The target is D,D-heptose 1,7-bisphosphate phosphatase from Alphaproteobacteria.

Target sequence: MPLFLLDRDGVVVVNRKDNIKTPAGLQLIPGAAEAIARLNGAGFDVAVCTNQPEVARGAMSADELDVVHEALTAMLAAKGARIGRILCCTCYRKSPRMKPAAGMLREALANYGARAADTPFVGDQLADLKAAFHAGCPRVLVRTGLGRKALEQGLPQYLEPVAVHDDLAAAVDAHLGNPGGRGDIPSAP

Starting binder, a 64-residue minibinder: GMRIREYLEEERKLAGVAERYERKAEANPGTEAERLNRELLAIVREGLRRHQEFREAERARRRR

A model of the two together, with the target as the first chain:
């Protein structure tokens, strides 16, 4: 069962400084829905792993977060893109489920019966890469969201290799269209 | 993939969200709030319809 794991903010939807508290705050990153649909067409399940500490901080309720995530699922479905589980860590204290820990990723792998080594995790922050590393998943960083900033700050060498792409669409293109890549042709900036 | 039971669970959640936005729209007729809630309702209803199609496709794949 091939599986792709995605962060939510900065990968699927645009980051918001005030957090996404209602469905009205959801804005898909251009090309993200199409990329997920391409994964689905290639036989992949797609799941989301996201830290949402604003619930524990009292800035939104768990019910409000559930509504946001159902709206996201519907927005993607309306564009032909299917996601499965959306795993959330809503703690504000350190938790085995909170990225950079691997708990959500391990939960997703077990749920889908997927091998970690075959299951990329696409994120936009260092915590995402660390969670992927601890889970044994290939590390994929996108420049959307906070990804450009993460690259500028430098990635710890132990996380290598890290695949770096401009956005989710580019990451999915590379995975599906040219995996052994005579990638002799560089990606356009 | 996703088990048929999991598709049905998600569709139940989507239907519940649609009911929520319908009630919000009906509570505020003729307002900007109604307009926004009906836009979200339309998205959720289309998403539910498409998700049912995903489930039908999964059932067909499993029978092959």
């Amino acid at each position: 069962m091939p599986l792709f794991l995605l962060d939510r903010d900065g990968v699927v939807v645009v980051n918001r400084k005030d957090n996404i508290k209602t469905p009205a705050g959801l804005q898909l990153i251009p090309g993200a829905a199409e990329a997920i649909a391409r994964l689905n067409g290639a036989g992949f399940d797609v799941a989301v792993c996201t830290n949402q500490p604003e619930v524990a901080r009292g800035a939104m309720s768990a019910d409000e977060l559930d509504v946001v995530h159902e709206a996201l699922t519907a927005m993607l479905a309306a564009k032909g893109a299917r996601i499965g589980r959306i795993l959330c860590c809503t703690c504000y204290r350190k938790s085995p489920r909170m990225k950079p820990a691997a708990g959500m990723l391990r939960e997703a792998l077990a749920n889908y019966g997927a091998r970690a080594a075959d299951t990329p995790f696409v994120g936009d922050q260092l915590a995402d890469l660390k969670a992927a590393f601890h889970a044994g998943c290939p590390r994929v960083l996108v420049r959307t969201g906070l990804g450009r900033k993460a690259l500028e700050q430098g990635l710890p060498q132990y996380l290598e290799p890290v695949a770096v792409h401009d956005d989710l669409a580019a990451a999915v293109d590379a995975h599906l269209g040219n995996p052994g890549g005579r990638g002799d042709i560089p990606s356009a900036p | 993939g996703m088990r048929i039971r999991e598709y049905l669970e998600e569709e139940r959640k989507l239907a519940g969200v649609a009911e929520r936005y319908e009630r919000k729209a009906e509570a505020n007729p003729g307002t900007e709030a109604e307009r926004l809630n009906r836009e979200l309702l339309a998205i959720v209803r289309e998403g539910l319809r498409r998700h049912q199609e995903f489930r039908e496709a999964e059932r067909a794949r499993r029978r092959r």

All structures and effects described here come from computation, and none has been measured by experiment.

## Gly1Met and Leu40Ala

With Gly1Met and Leu40Ala, the binder is predicted to hold the target much less firmly. In the starting design, the backbone of binder Gly1 hydrogen-bonds to target Asp45, and Leu40, on the binder's second helix, rests against target Pro23. Alanine may be too short to reach that proline, but the variant cannot be placed reliably and either change could be responsible. Neither is kept.

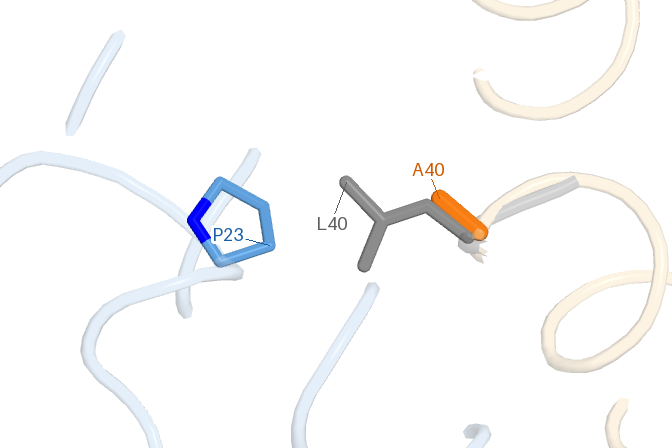
Leu40Ala near target Pro23, laid onto the starting pose, with the old side chain gray, the new one orange and the target's residues blue. These views use one predicted model apiece and draw its polar contacts as dashes; the description keeps to bonds found in a majority of the models.

## Val17Leu and Lys24Arg

Val17Leu and Lys24Arg are evaluated together, and the computed effect on binding is strongly unfavorable. Val17, on the binder's first helix, lies against target Glu70, while Lys24 has no lasting contact with the target. Both changes are chemically conservative, yet no dependable binding position emerges. The contacts offer no explanation, and the starting design stands.

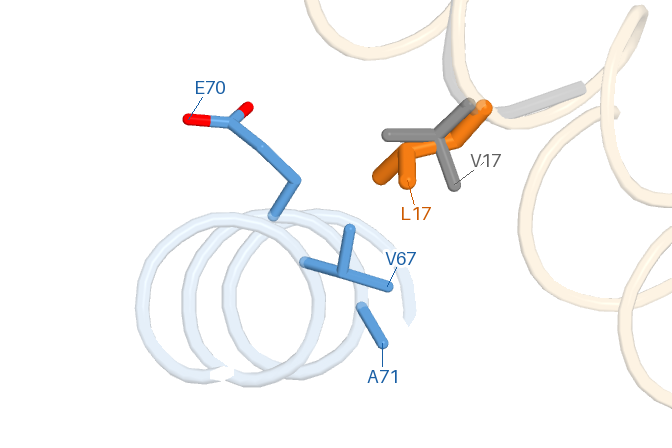
Val17Leu laid onto the starting pose, beside target Val67, Glu70 and Ala71.

## Glu10Leu and Val17Leu

For Glu10Leu with Val17Leu, predicted affinity improves. Binder Glu10 touches target Thr73 but also brings its negative charge close to target Glu70. Leucine removes that charge and, as the binder shifts, lies against target Arg82. Leu17 keeps the contact with Glu70, and binder Glu6 trades a salt bridge with target Arg85 for one with Arg82.

Relief of repulsion is a plausible cause, though neither change is tested alone. Leu17 is evidently tolerable in this setting, despite the previous result. The variant becomes the best design so far.

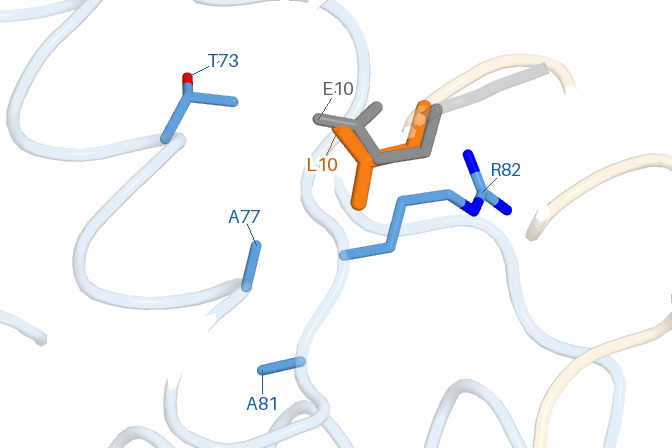
Glu10Leu with target Thr73, Ala77 and Arg82, the old binder laid onto the new pose.

## Leu10Phe and Arg20Lys

Grafting Leu10Phe and Arg20Lys onto the best design so far improves its modelled grip. Where leucine meets only target Arg82, the broader phenylalanine ring also covers Thr73 and Ala77, on the target's helix. Lys20 preserves the salt bridge that Arg20 makes with target Glu70.

The binder shifts again: its Leu14 moves from target Ala74 to Ala77, and its Tyr21 exchanges a hydrogen bond to target Glu70 for one to the backbone of Ala71. The extra surface under the ring may contribute, but the gain belongs to the pair. Both changes are carried forward.

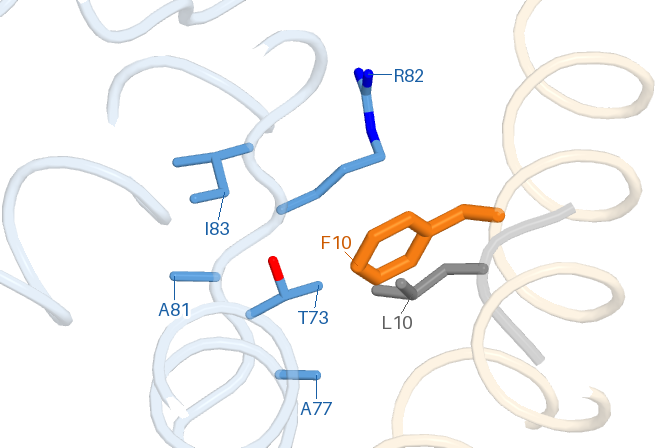
Leu10Phe among target Thr73, Ala77, Ala81, Arg82 and Ile83.

## Phe10Leu and Gly47Phe

The model suggests that Phe10Leu with Gly47Phe severely hinders recognition of the target, leaving no trustworthy bound arrangement. Binder Gly47, on the second helix, just grazes target Ala77 and Ala78. A glycine can let two helices approach closely, and a ring in its place may push them apart. The ring at position 10 is lost too, so the causes cannot be separated. Both changes are dropped.

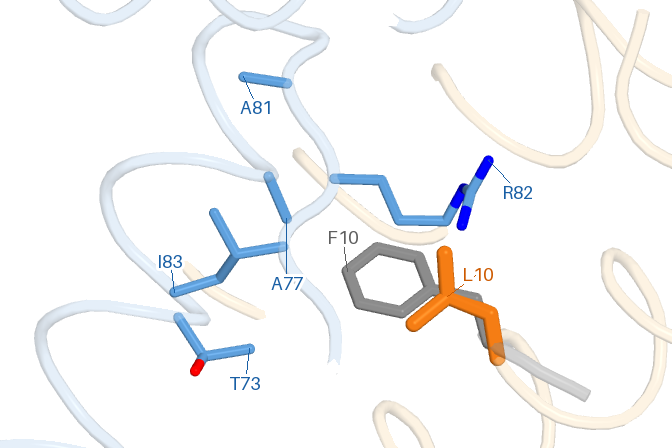
Phe10Leu laid onto the earlier pose, near target Thr73, Ala77 and Arg82.

## Leu14Val and Leu40Pro

With Leu14Val and Leu40Pro, the binder's predicted hold is far weaker. Binder Leu14 sits against target Ala77, whereas the shorter valine only brushes Ala74. Leu40 covers target Pro23 and Ala71, and proline keeps neither contact. Proline also lacks the backbone hydrogen that a helix needs, so it may distort the second helix. The binder shifts, losing Tyr21's hydrogen bond to target Ala71, and the variant is set aside.

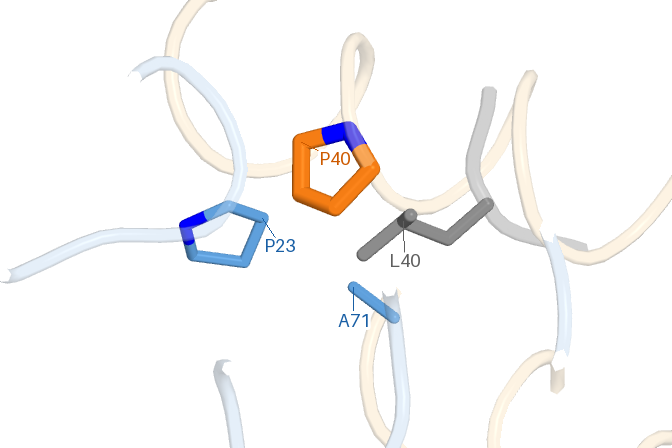
Leu40Pro beside target Pro23 and Ala71.

## Lys20Asp and Tyr21Arg

The computed effect of Lys20Asp with Tyr21Arg on binding is about neutral. Aspartate gives up the salt bridge from binder Lys20 to target Glu70. Arginine replaces Tyr21's backbone hydrogen bond with salt bridges to target Asp63 and Glu70. The positive charge has in effect moved one residue along, which may compensate for the losses on this acidic patch. The best design so far is unchanged.

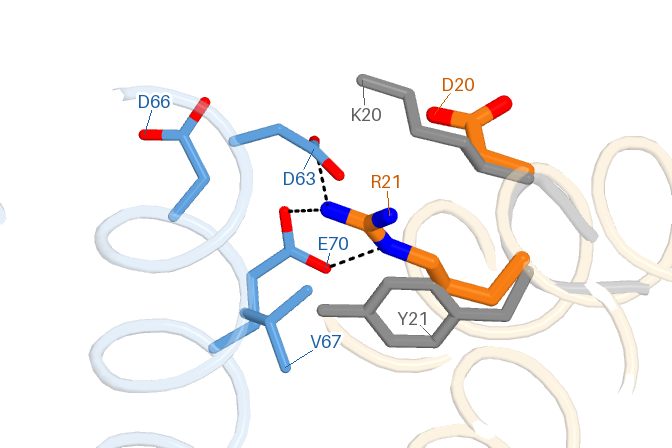
Lys20Asp and Tyr21Arg with target Asp63, Asp66, Val67 and Glu70, the old binder laid onto the new pose.

## Phe10Tyr and Lys13Arg

Predicted affinity is essentially unaltered by Phe10Tyr and Lys13Arg. Tyrosine stays against target Arg82 but loses the contacts with Thr73 and Ala77. Binder Lys13 only skims the target, while arginine forms a hydrogen bond to the backbone of target Ile83. The new bond may offset the lost packing, or both effects may be small. Neither change is adopted.

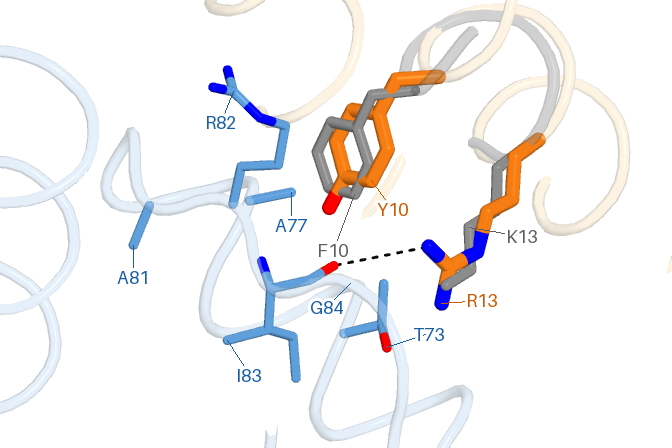
Phe10Tyr and Lys13Arg near target Thr73, Ala77, Arg82 and Ile83.

## Leu14Ile and Tyr21His

Adding Leu14Ile and Tyr21His loosens the modelled grip. Isoleucine has the same atoms as leucine but branches nearer the backbone, and it leaves target Ala77 for a glancing contact with Thr73. Histidine hydrogen-bonds to target Glu70 instead of the Ala71 backbone. The binder's first three residues gain hydrogen bonds to target Gly41 and Gly43, but these apparently do not make up for the losses, which include second-helix contacts with target Pro23 and Ala74. The variant is not kept.

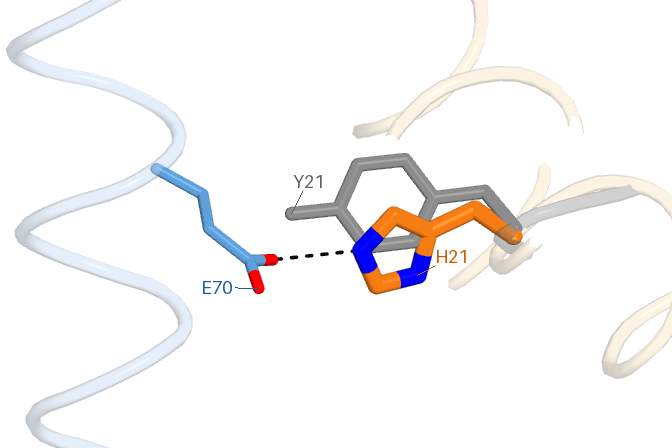
Tyr21His beside target Glu70, the old binder laid onto the new pose.

## Glu46Asp

The model suggests that Glu46Asp greatly hinders recognition. Binder Glu46 lies against target Ala78, and aspartate, one carbon shorter, scarcely reaches it. Elsewhere, binder Tyr21 switches from the target's Ala71 backbone to Glu70, and binder His51 leaves target Ala77. Since the charge is unchanged, the likely causes are reduced reach and aspartate's poorer fit in a helix. Glu46 stays.

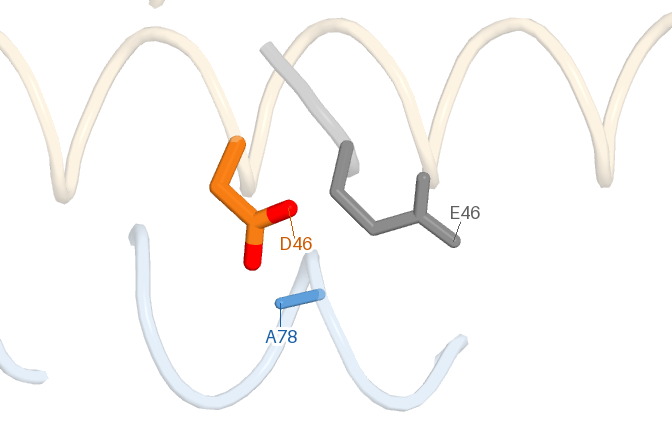
Glu46Asp beside target Ala78.

## Phe10Leu and Arg50Lys

With Phe10Leu and Arg50Lys, the binder is expected to hold the target less firmly. Leucine again meets only target Arg82, giving up Thr73 and Ala77. Binder Arg50 hydrogen-bonds to the backbone of target Ala78 and lies along Lys79, whereas lysine merely rests against Ala78. Arginine's broad, hydrogen-rich tip may better suit the exposed carbonyls at the end of a helix. Both changes remove contacts, and neither is kept.

Leu10 still allows a bound arrangement here, which points to Gly47Phe as the greater problem in the earlier pairing.

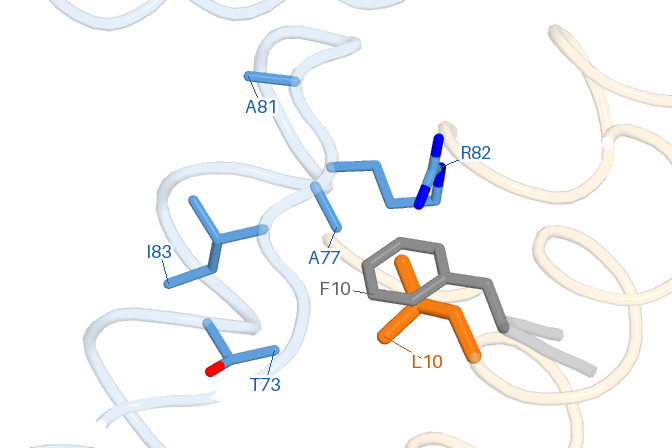
Phe10Leu among target Thr73, Ala77, Ala81 and Arg82.

## Leu14Met

Evaluated alone, Leu14Met has a strongly unfavorable computed effect on binding. Methionine touches target Ala74 rather than Ala77, and the binder shifts, losing both Tyr21's bond to target Ala71 and His51's contact with target Ala77. Valine, isoleucine and methionine are all hydrophobic, yet none keeps the contact with Ala77. This suggests that leucine's particular shape matters, and Leu14 is retained.

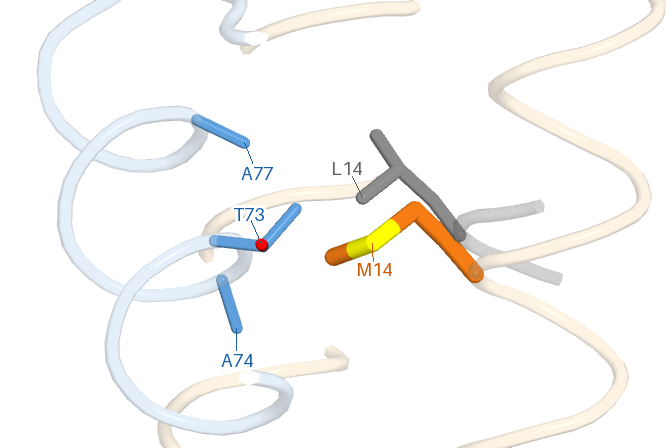
Leu14Met near target Thr73, Ala74 and Ala77.

## Glu6Gly

Predicted affinity is severely compromised by Glu6Gly. Binder Glu6 touches target Met1 but sits near the like charge of Asp45, on a target strand. Glycine removes the repulsion along with any steady contact, and its flexibility may weaken the first helix. Farther away, binder His51 and Phe54 lose target Ala77 and Gly80. Removing an awkward charge is evidently not sufficient, and the change is discarded.

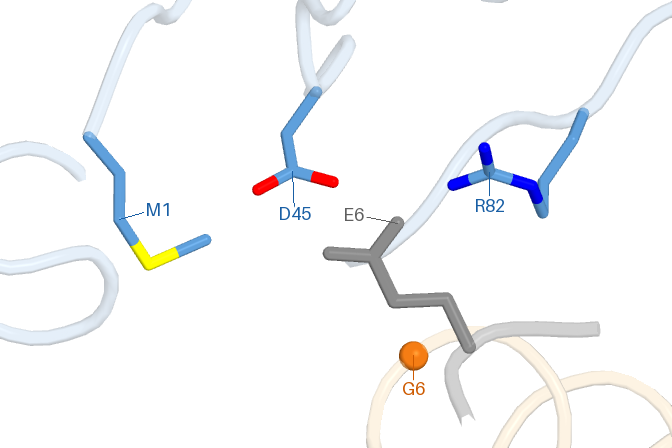
Glu6Gly near target Met1, Asp45 and Arg82.

## Leu36Ile

Introducing Leu36Ile improves the modelled grip. Neither side chain at this second-helix position makes a lasting contact with the target, and the only difference at the interface is that binder Glu6 leaves target Met1. The contacts do not explain the gain, which might arise within the binder's own fold. The variant becomes the best design so far.

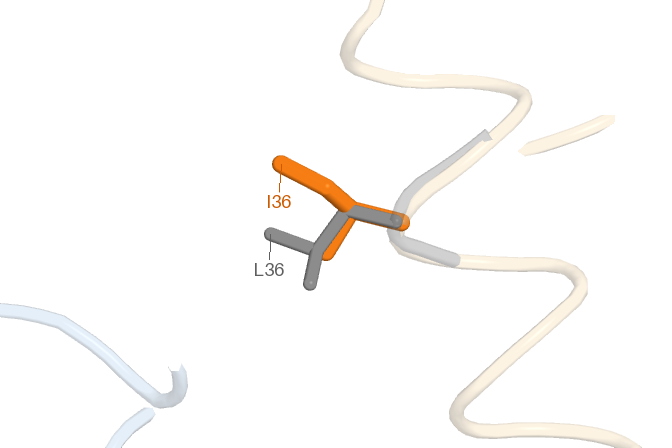
Leu36Ile, with no target residue close enough to be drawn.

## Leu14Ala and Gly47Leu

The model suggests that Leu14Ala with Gly47Leu sharply hinders recognition, and the binder has no reliable placement. Alanine shortens the side chain that meets target Ala77, while leucine adds bulk where binder Gly47 approaches Ala77 and Ala78. Moving a leucine from one binder helix to the other may thus create both a gap and a collision. Neither change is kept.

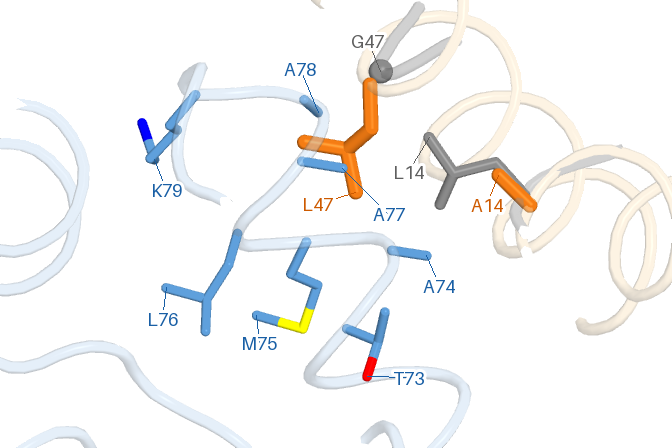
Leu14Ala and Gly47Leu laid onto the earlier pose, along target residues Thr73 to Lys79.

## Gly47Ala and His51Ser

With Gly47Ala and His51Ser, the predicted hold is much weaker, and the binding position is again uncertain. Alanine adds just a methyl group near target Ala77 and Ala78, while serine removes the histidine ring that rests on Ala77. All three replacements of binder Gly47 fare very poorly, consistent with a tight space, although each comes with a second change. Gly47 and His51 remain.

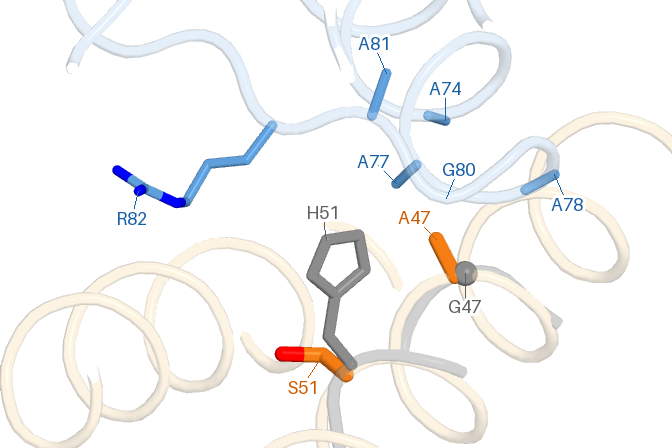
Gly47Ala and His51Ser laid onto the earlier pose, near target Ala77, Ala78 and Gly80.

## Glu6Gln and Leu17Thr

The computed effect of Glu6Gln with Leu17Thr on binding is strongly unfavorable. Glutamine removes the negative charge near target Asp45 but only brushes Met1, Asp45 and Arg82. Threonine still touches target Glu70, though it is smaller, more polar and less suited to a helix than leucine. Binder Tyr21 and Leu40 both lose target Ala71, and binder Arg50 leaves target Lys79, suggesting a poorer fit overall. Both changes are dropped.

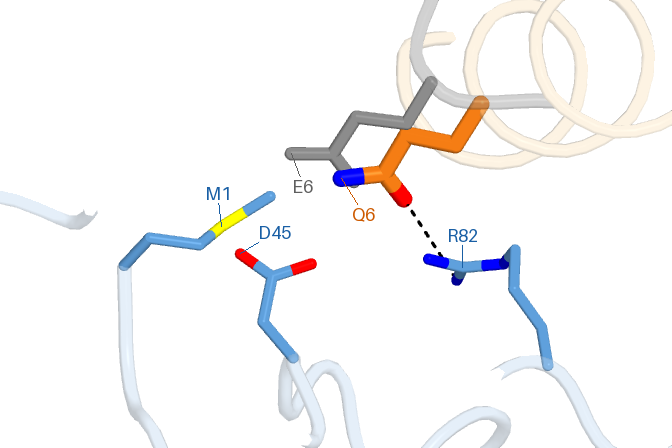
Glu6Gln near target Met1, Asp45 and Arg82.

## Glu6Arg and Lys13Gln

For Glu6Arg with Lys13Gln, predicted affinity improves. Arginine turns the repulsion from target Asp45 into a salt bridge and lies against target Met1 and Arg82, despite sharing the latter's charge. Gln13, like the lysine before it, hardly touches the target. Binder Met2 and His51 gain contacts with target Met1 and Gly80, respectively.

Arginine supplies both attraction and packing, which glycine and glutamine at position 6 do not. That is a plausible explanation, although Lys13Gln may also contribute. Both changes are kept.

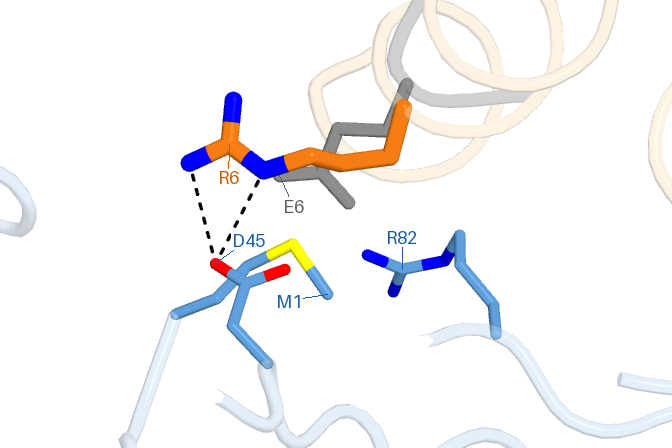
Glu6Arg with target Met1, Asp45 and Arg82.

## What the predictions favor

The variant with Glu6Arg and Lys13Gln is the best overall, and it also carries Glu10Phe, Val17Leu, Arg20Lys and Leu36Ile. Its interface is modelled with confidence, and it is predicted to bind far better than the starting design.

Final binder: GMRIRRYLEFERQLAGLAEKYERKAEANPGTEAERINRELLAIVREGLRRHQEFREAERARRRR

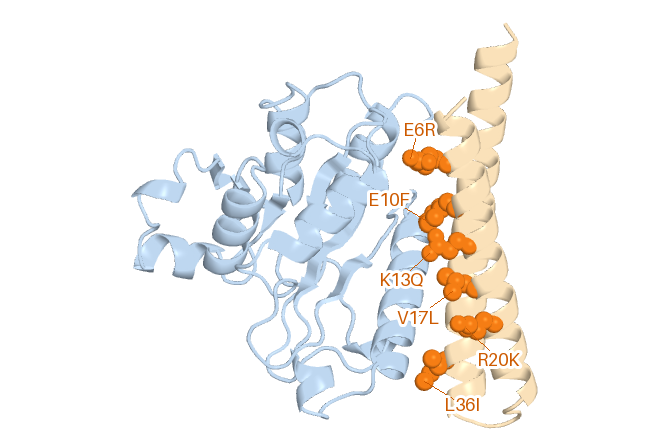
The final complex, with the target pale blue, the binder pale orange and the side chains that differ from the start as orange spheres.

The predictions favor a close fit around the target's alanine-rich helix. On the binder's first helix, this means a ring at position 10 to cover target Thr73, Ala77 and Arg82, with leucines at 14 and 17 against target Ala77 and Glu70. On the second, it means hydrophobic Leu40, Ile43 and Val44 over target Pro23, Ala71, Ala74 and Met75, the reach of Glu46 to target Ala78, and glycine at 47. Binder His51 and Phe54 extend the contact to target Gly80.

Around this core, the favored designs offer positive charge to the target's acids: binder Arg6 for Asp45, and a basic residue at 20 or 21 for Glu70. Binder Tyr21 and Arg50 add hydrogen bonds to the target's backbone, although arginine at 21 appears workable. Isoleucine is preferred at 36 for reasons the contacts do not reveal.

The clearest things to avoid, each tested alone, are methionine at 14, aspartate at 46 and glycine at 6. Paired changes also argue against any side chain at 47, alanine or proline at 40, other substitutes for Leu14, and an acidic residue at 6 or 10, where it faces the target's own negative charges.